Antibody Fv variants against Protein TAPETUM DETERMINANT 1

A loop tryptophan stands out on this face of the flowering-plant protein TAPETUM DETERMINANT 1, sharing the site with several arginines and other aromatic residues. The binder is an antibody Fv, numbered sequentially along each chain.

Target sequence: MCLAGNGKMEPNRIWGEKCSKSDIVINQGPTAPLPSGIPTYTVEIMNMCVSGCDISGIHLRCGWFSSARLINPKVFKRLRYNDCLVNDGRPLINGATISFQYANTFLYPLSVSSVICV

Starting design: VH: QVQLQQSGPRLVRPSQTLSLTCAISGDSITNTEAVQSWIRQSPSRGLEWLGRTDYDTRWWDDYAVSVKSRITVNPDTSRNQFTLQLNSVTPEDTALYYCARFVFDPARGGGIKDYWGQGTLVTVSS VL: QSALTQPASVSGSPGQSITISCTGTSSYTIYGNDVSWYQQHPDKAPKVLLYELSKRPSGVSSRFSGSKSGNTASLTISGLQAEDQADYHCSSTDDNNLEVFGGGTKLTVL

Co-folded model of the target and the binder:
């Protein structure tokens, strides 16, 4: 079982599972606004599977996500309300990070909804 | 100016199909920043989300697990309306049924604007 | 049986702050900011008070605020007023983007 950073057992890891949603870590923070003054945020999505697993089919809960700044759809795109696709569904290799920036007047909370273990 | 108007029967016999219609005025059902939902309410179960339909590149539908085998929510673009069909009803389907629409409009609505039909009390009884 | 648990009732006096909780059951995790709150006065449809945990639609008083700690979301109403007497419902979505509602809380203003 993988331990969380404070030594606690991850509640979503089931015995025998190759990977779980908690193996995907999302960080985001503000970055320099556009010249128009619209805020920007940088998002980093990391595969932190300690057992060395690759993880595909990464979907996020993203609410009504939109961006005034274009985002490469192979990196990140909204499929529909509250369903955004990471890395075009392709495997995010163990230890890899994928990142993008978006522009909007408020921060969109992002959380992992589903994954597929490779 | 968006308004939702419900129509449909108020009494349905067990084993029959409950059909309700929600007409949208003031905006298109194909608005990609909008979601159309059916929600019911009863004293014993409170609010219960039944399903939704939304358009983004294509039509999507999602249904509550408890009714998934019996429910269909159909958009009708030409009439700008959406319907609820719930098959094989029982008295436990007796409830106040609402259609609702959630529109994301950060400029005018500070994010979400919600619109509700007037509600239809449906009784399932012999 | 709801995946989200709310107290059946809460009461407070005008001017006080009150908090209504919304807790995922042992089999239901509230992820991220995926919480909405609805206010419902008697004989009326619900209306959205908060979405995405703490965001207020236009026209909703800043007296309404939302937060989450662990698997419990909280709606706080500050400066309680008589018009706040209503039913309050929380909602969230599951891993399949399906909506769930809490059982509802009746707020009585004394």
């Amino acid at each position: 079982m993988c331990l969380a950073g404070n030594g606690k057992m991850e509640p979503n890891r089931i015995w025998g599972e190759k990977c779980s949603k908690s193996d995907i870590v999302i960080n985001q923070g503000p970055t320099a606004p556009l010249p128009s003054g619209i805020p920007t945020y940088t998002v980093e999505i990391m595969n932190m599977c300690v057992s060395g697993c690759d993880i595909s089919g990464i979907h996020l809960r993203c609410g009504w996500f939109s961006s005034a700044r274009l985002i490469n759809p192979k990196v990140f795109k909204r499929l529909r309300y509250n369903d955004c696709l990471v890395n075009d569904g392709r495997p995010l290799i163990n230890g890899a990070t994928i990142s993008f920036q978006y522009a909007n007047t408020f921060l969109y909370p992002l959380s992992v909804s589903s994954v597929i273990c490779v | 100016q968006v308004q939702l108007q419900q129509s449909g029967p108020r009494l349905v016999r067990p084993s029959q199909t409950l059909s309700l219609t929600c007409a949208i005025s003031g905006d298109s059902i194909t608005n990609t920043e909008a979601v159309q939902s059916w929600i019911r309410q009863s004293p014993s179960r409170g609010l219960e989300w039944l399903g939704r339909t939304d358009y983004d590149t294509r039509w999507w539908d999602d249904y509550a697990v408890s009714v998934k085998s019996r429910i269909t929510v159909n958009p009708d673009t030409s009439r700008n309306q959406f319907t609820l069909q719930l098959n094989s009803v029982t008295p436990e389907d007796t409830a106040l049924y609402y259609c609702a629409r959630f529109v994301f409009d950060p400029a005018r609505g500070g994010g979400i604007k919600d619109y509700w039909g007037q509600g239809t009390l449906v009784t399932v009884s012999s | 049986q709801s995946a989200l648990t709310q107290p059946a009732s809460v009461s407070g006096s005008p001017g006080q702050s009150i908090t209504i909780s919304c807790t995922g059951t042992s089999s239901y995790t509230i992820y991220g900011n995926d919480v909405s709150w609805y206010q419902q006065h008697p004989d009326k449809a619900p209306k959205v008070l908060l979405y995405e945990l703490s965001k207020r639609p236009s026209g909703v008083s800043s007296r309404f605020s939302g937060s989450k700690s662990g698997n419990t979301a909280s709606l706080t109403i500050s400066g309680l007023q008589a018009e706040d007497q209503a039913d309050y419902h929380c909602s969230s979505t599951d891993d399949n983007n399906l909506e769930v509602f809490g059982g509802g809380t009746k707020l009585t203003v004394l």

All structures here are computed, and the effect of each change is inferred from those predictions rather than measured.

Problem 1. In CDR-L3, light-chain T93 and N97 both hydrogen-bond to target N82, and N97 also bonds to the backbone of target Y81. Is predicted binding diminished in the light-chain T93M+N97T variant?

Solution. Yes, greatly diminished, so the start remains the running best. No reliable pose emerges. Bulkier, nonpolar methionine and shorter threonine probably disrupt the hydrogen bonds, though their effects cannot be separated.

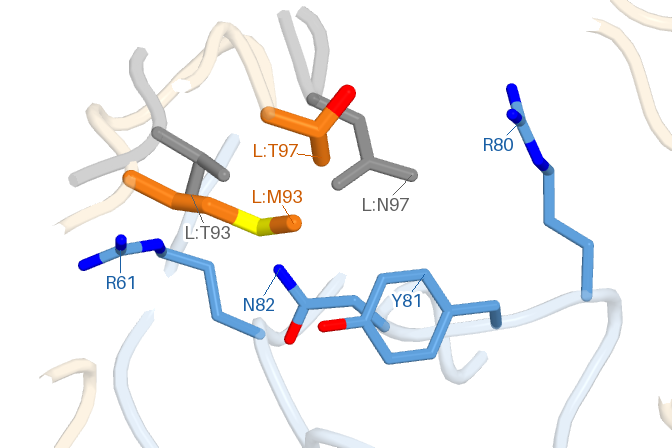
Light-chain T93M+N97T near target Y81 and N82, with old side chains gray, new ones orange and target residues blue. Here and below, any dashes link polar atoms that lie close in one sampled model; the discussion ignores those that don't recur across predictions.

Problem 2. Heavy-chain T32 in CDR-H1 hydrogen-bonds through its backbone to target R78, while heavy-chain I112 in CDR-H3 rests against target W64, the loop tryptophan. Is the heavy-chain T32W+I112W variant predicted to be worse at binding than the running best?

Solution. Yes, far worse, and it is dropped. The Fv cannot be placed with confidence. One or both tryptophans may be too large for the space available.

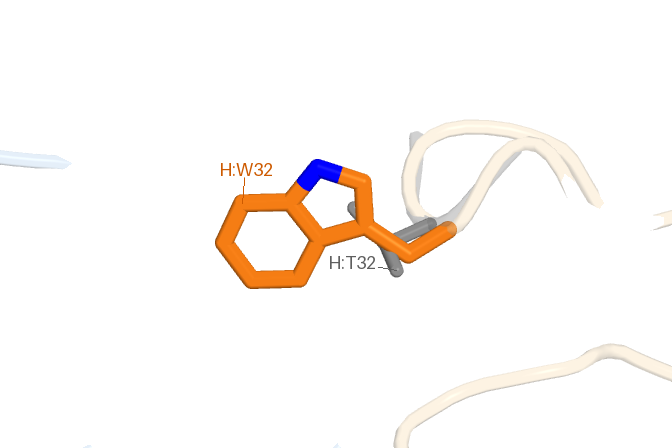
Heavy-chain T32W overlaid on the earlier pose, with no target residue near enough to draw.

Problem 3. Heavy-chain D54 in CDR-H2 grazes target R80 and Y81, and light-chain E99 in CDR-L3 grazes the same tyrosine. Explain whether heavy-chain D54P + light-chain E99Y gains or loses predicted affinity compared with the running best.

Solution. It loses a great deal, and the start stays. There is no dependable pose, and such faint original contacts explain little. Proline may distort CDR-H2, or removing two acids may weaken attraction to this basic site.

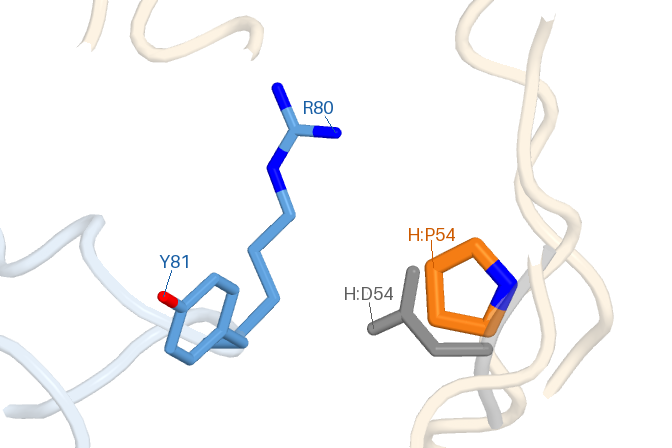
Heavy-chain D54P overlaid on the earlier pose, beside target R80 and Y81.

Problem 4. Heavy-chain V35 in CDR-H1 lies against target Y81, and light-chain K55 in CDR-L2 against target F106. Does heavy-chain V35L + light-chain K55R help or hurt predicted binding?

Solution. It helps greatly, and this variant becomes the running best. Leucine touches both target W64 and Y81, while arginine keeps target F106 and hydrogen-bonds to the backbone of target L107. Heavy-chain D56 also settles against target R80, and light-chain E52 against target F106. The longer reach of either new side chain could account for the gain.

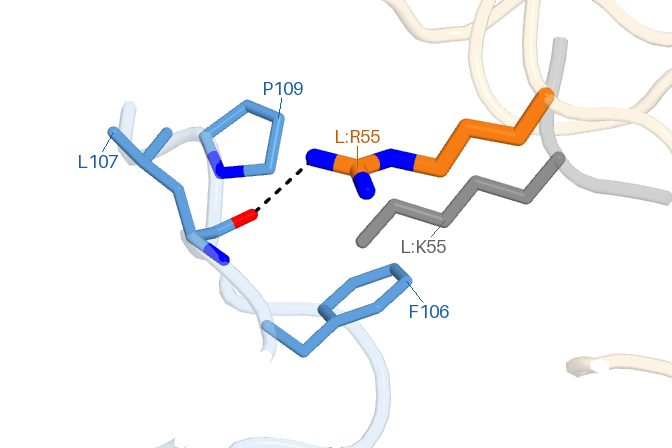
Light-chain K55R with target F106, L107 and P109.

Problem 5. Heavy-chain E33 in CDR-H1 forms a salt bridge with target R78 and meets target W64 through packing and a backbone hydrogen bond. Light-chain framework Y51 brushes target F106. Is heavy-chain E33I + light-chain Y51I predicted to bind better, worse or the same as the running best?

Solution. Worse, so neither change is kept. Heavy-chain I33 still touches target W64 but lacks both polar interactions. Light-chain I51 has no lasting contact, and light-chain E52 leaves target F106. The missing salt bridge and the missing ring are both plausible causes.

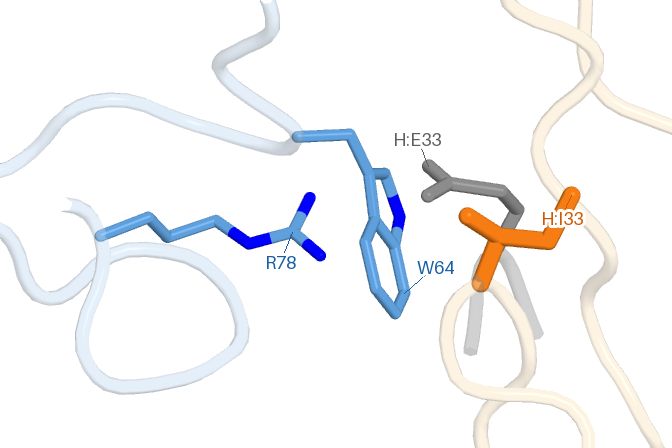
Heavy-chain E33I with target W64 and R78.

Problem 6. Heavy-chain L35 contacts target W64 and Y81, while light-chain D94 in CDR-L3 only skims target R61. Should we expect heavy-chain L35V + light-chain D94T to leave binding intact, or change it?

Solution. Predicted binding stays about intact, and the running best is retained. The pose shifts, parting light-chain N33 from target P109 and light-chain E52 from target F106. Yet valine reaches both aromatic rings and threonine still skims the arginine, so the smaller hydrophobic residue seems adequate here.

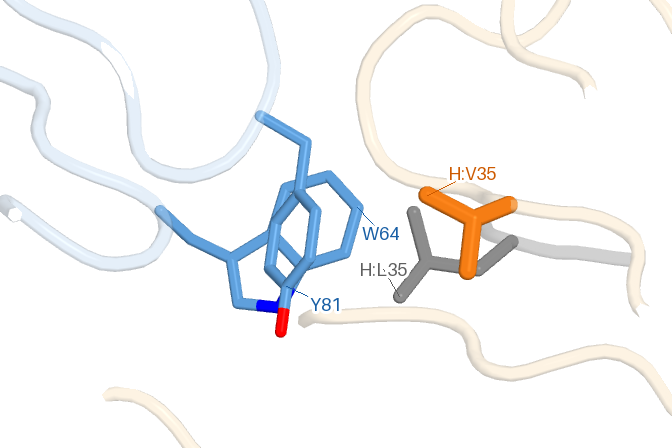
Heavy-chain L35V with target W64 and Y81.

Problem 7. In CDR-L3, light-chain D95 forms salt bridges with target K21 and R61 and touches target S113, whereas light-chain N96 has no consistent contact. Is predicted binding diminished in the light-chain D95T+N96T variant?

Solution. Yes, sharply diminished, and the variant is set aside. In a shifted pose, both threonines merely brush target R61, with light-chain T95 also grazing target S113. Light-chain N97 loses its bond to the target Y81 backbone. The likeliest cause is removal of an acid that pairs with two positive charges.

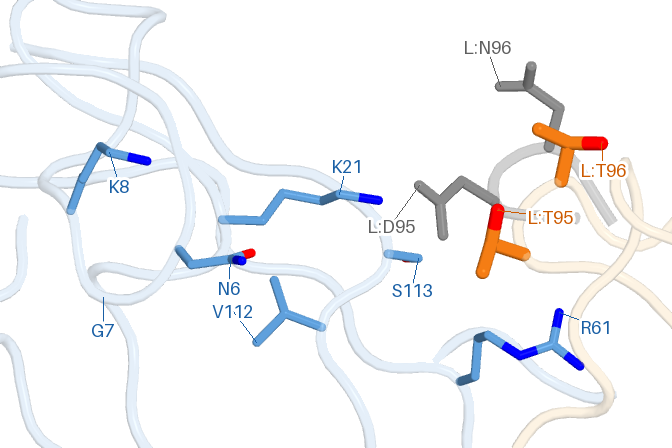
Light-chain D95T+N96T near target K21, R61 and S113.

Problem 8. Light-chain Y31 in CDR-L1 leans on target R61, and light-chain N96 lacks a regular partner. Is the light-chain Y31N+N96T variant predicted to be worse at binding than the running best?

Solution. No, they are comparable, and the running best stands. Asparagine still meets target R61 and threonine finds no stable contact, so the ring appears dispensable. Tolerance of light-chain N96T here also points to D95T as the damaging change in the previous variant.

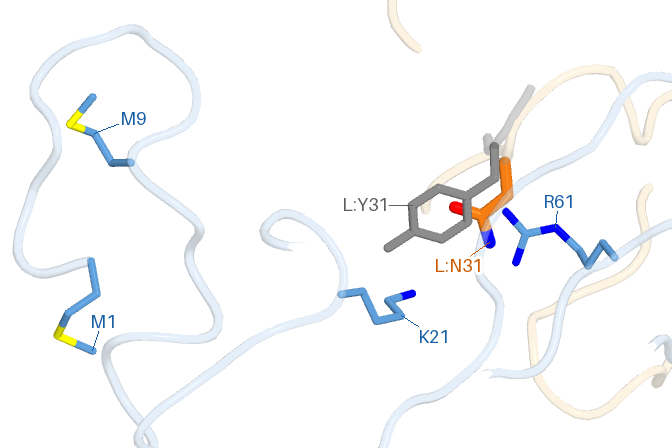
Light-chain Y31N near target K21 and R61.

Problem 9. Heavy-chain L35 sits against target W64 and Y81, and heavy-chain W60 in CDR-H2 against target R80. Explain whether the heavy-chain L35V+W60Q variant gains or loses predicted affinity.

Solution. It loses heavily, yields no trustworthy pose and is dropped. Since heavy-chain L35V is tolerated in Problem 6, suspicion falls on the loss of tryptophan.

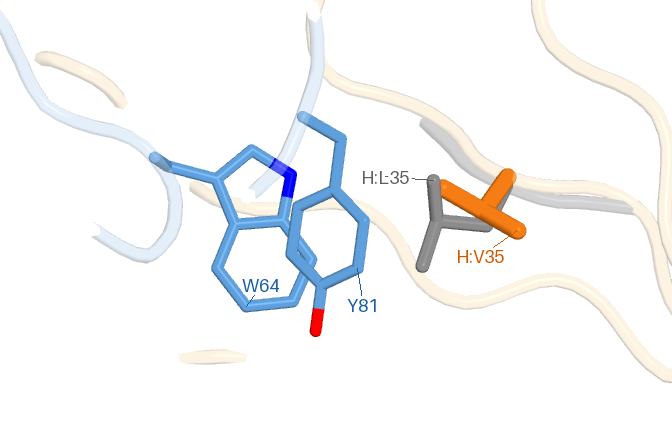
Heavy-chain L35V overlaid on the earlier pose, with target W64 and Y81.

Problem 10. Heavy-chain W60, which lies against target R80, now changes alone. Does heavy-chain W60I help or hurt predicted binding?

Solution. It hurts badly and is not kept. The pose is again uncertain, but this time the loss belongs to one position. Hydrophobicity alone seems insufficient: a broad aromatic ring probably suits arginine's flat, charged end in a way that neither isoleucine nor glutamine can match.

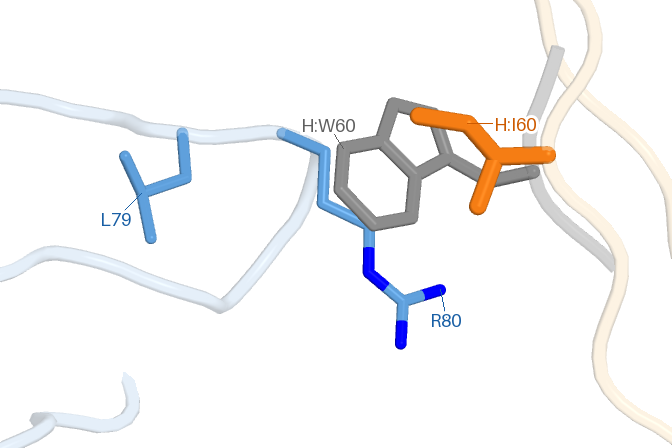
Heavy-chain W60I overlaid on the earlier pose, with target L79 and R80.

Problem 11. Heavy-chain I112 packs against target W64, and light-chain D94 lightly touches target R61. Is heavy-chain I112P + light-chain D94E expected to bind better, worse or the same as the running best?

Solution. Worse, so the running best holds. Proline has no steady hold on the target, while glutamate's contact remains faint. Light-chain T29 gains contact with target K8, but light-chain E52 leaves target F106, and the salt bridges from heavy-chain E33 to target R78 and light-chain D34 to target R61 disappear. Proline may reshape CDR-H3, although the light-chain change could contribute.

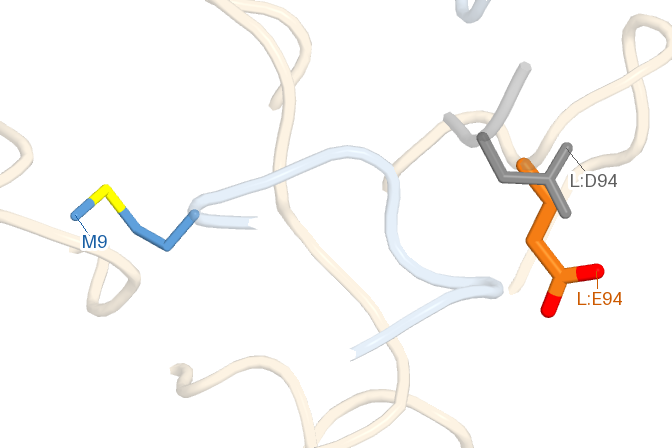
Light-chain D94E with target M9.

Problem 12. Heavy-chain D54 grazes target R80 and Y81, while light-chain R55 touches target F106 and bonds to the target L107 backbone. Should we expect heavy-chain D54N + light-chain R55K to leave binding intact, or change it?

Solution. Predicted binding changes for the worse, and the variant is dropped. Asparagine keeps the faint contacts, but lysine holds none. Light-chain Y31 gains a hydrogen bond to target K21, yet light-chain D34 loses its salt bridge, and the packing gained by heavy-chain D56 and light-chain E52 in Problem 4 vanishes. This suggests that the arginine matters, though removing a negative charge near target R80 may also cost something.

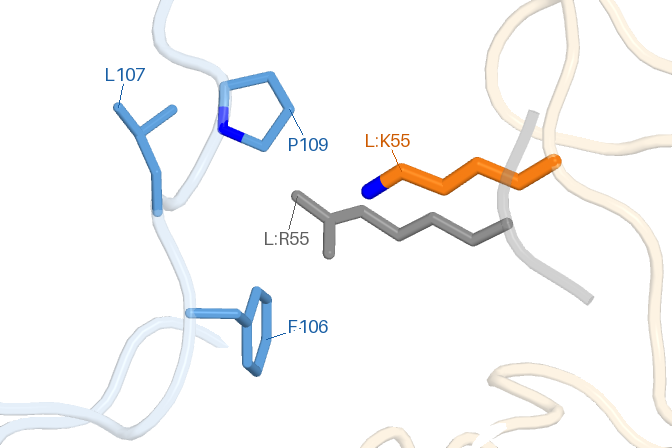
Light-chain R55K with target F106, L107 and P109.

Problem 13. Heavy-chain E33 engages target W64 and pairs with target R78, while heavy-chain D54 only just reaches target R80 and Y81. Is predicted binding diminished in the heavy-chain E33F+D54E variant?

Solution. No, it is enhanced, and this becomes the running best. Phenylalanine packs against target R78 in place of the salt bridge. Glutamate lies against target R80, forms a salt bridge with it and hydrogen-bonds to the target Y81 backbone. Light-chain Y51 gains contact with target W64, while light-chain E52 leaves target F106. Glutamate's extra carbon probably brings its charge within range, and the ring may suit arginine, but neither change is tested alone.

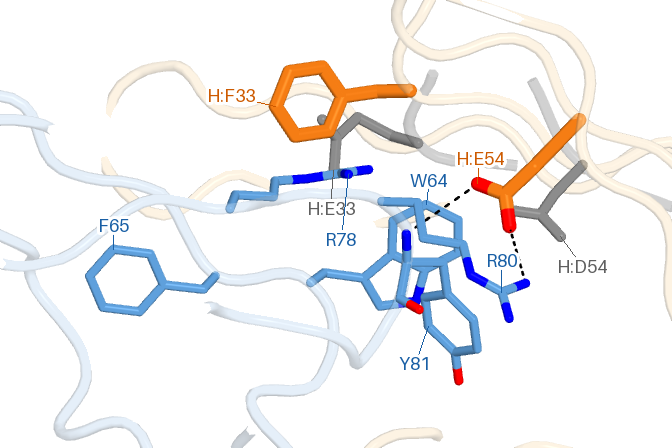
Heavy-chain E33F+D54E with target W64, R78, R80 and Y81.

Problem 14. Light-chain G32 in CDR-L1 has no persistent contact with the target. Is the light-chain G32D variant predicted to be worse at binding than the running best?

Solution. No, it is better, and the change is carried forward. Aspartate rests on target P109. Light-chain Y31 now reaches target S111, and light-chain N33 touches target C62 and bonds to the target R61 backbone. With no new salt bridge, the gain may come from replacing flexible glycine and steadying the loop.

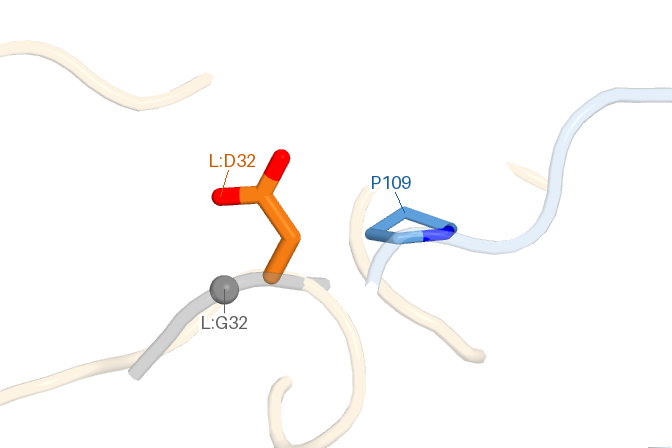
Light-chain G32D with target P109.

Problem 15. Heavy-chain E54 packs against target R80 and Y81, forming a salt bridge with the first and bonding to the backbone of the second. Light-chain N33 in CDR-L1 bonds to the backbones of target R61 and P109 and nestles against target C62, G63 and P109. Explain whether heavy-chain E54D + light-chain N33T gains or loses predicted affinity.

Solution. It loses affinity in the prediction and is not kept. Aspartate retains only the salt bridge, and threonine only the packing on target P109, although heavy-chain T32 gains a backbone hydrogen bond to target R78. Both shorter side chains seem unable to reach the target's backbone, and either could explain the loss.

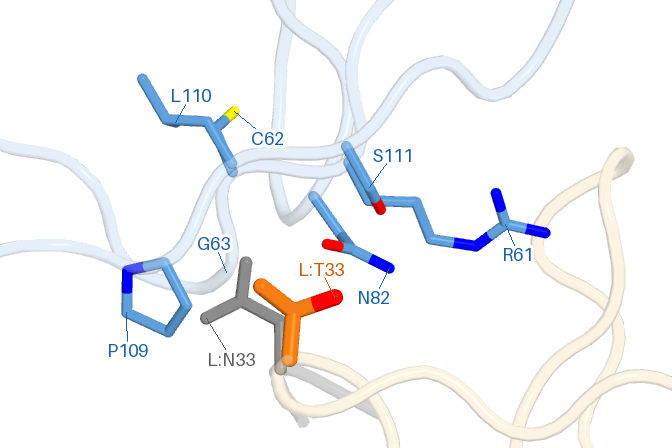
Light-chain N33T near target R61, C62, G63 and P109.

The overall best is the variant from Problem 14, which carries heavy-chain E33F+V35L+D54E and light-chain G32D+K55R. It has a confidently modelled interface and is predicted to bind far better than the start.

Final design: VH: QVQLQQSGPRLVRPSQTLSLTCAISGDSITNTFALQSWIRQSPSRGLEWLGRTEYDTRWWDDYAVSVKSRITVNPDTSRNQFTLQLNSVTPEDTALYYCARFVFDPARGGGIKDYWGQGTLVTVSS VL: QSALTQPASVSGSPGQSITISCTGTSSYTIYDNDVSWYQQHPDKAPKVLLYELSRRPSGVSSRFSGSKSGNTASLTISGLQAEDQADYHCSSTDDNNLEVFGGGTKLTVL

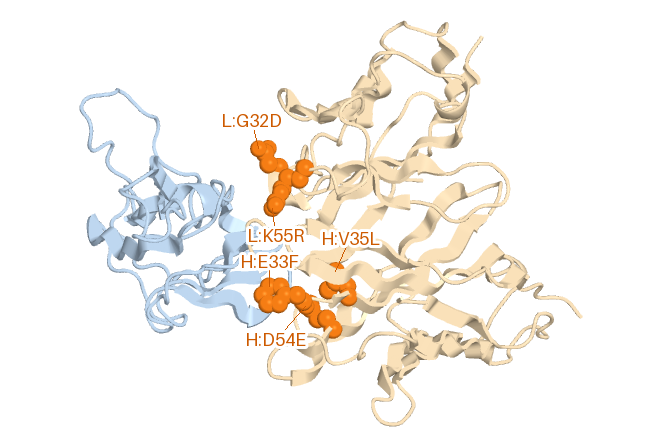
The final complex, with the target pale blue, the binder pale orange and side chains that differ from the start as orange spheres.

On the heavy chain, the predictions favor aromatic and acidic partners for target R78 and R80. Heavy-chain W60 has the clearest support, while F33 and the long acid E54 are supported as a pair. Around target W64 and Y81, they favor medium-sized hydrophobic residues: isoleucine at heavy-chain 112, and leucine or perhaps valine at 35.

On the light chain, they favor an acid at 95 for target K21 and R61, polar T93 and N97 for target N82, and aspartate over glycine at 32. Light-chain N33 and R55, which can reach the target's backbone, also appear useful, whereas light-chain 31, 94 and 96 tolerate some variation.

The predictions argue against giving up heavy-chain W60 and, on the evidence of paired changes, against neutralizing light-chain D95, shortening side chains that bond to the target's backbone, placing proline at heavy-chain 54 or 112, or putting tryptophans at heavy-chain 32 and 112 together.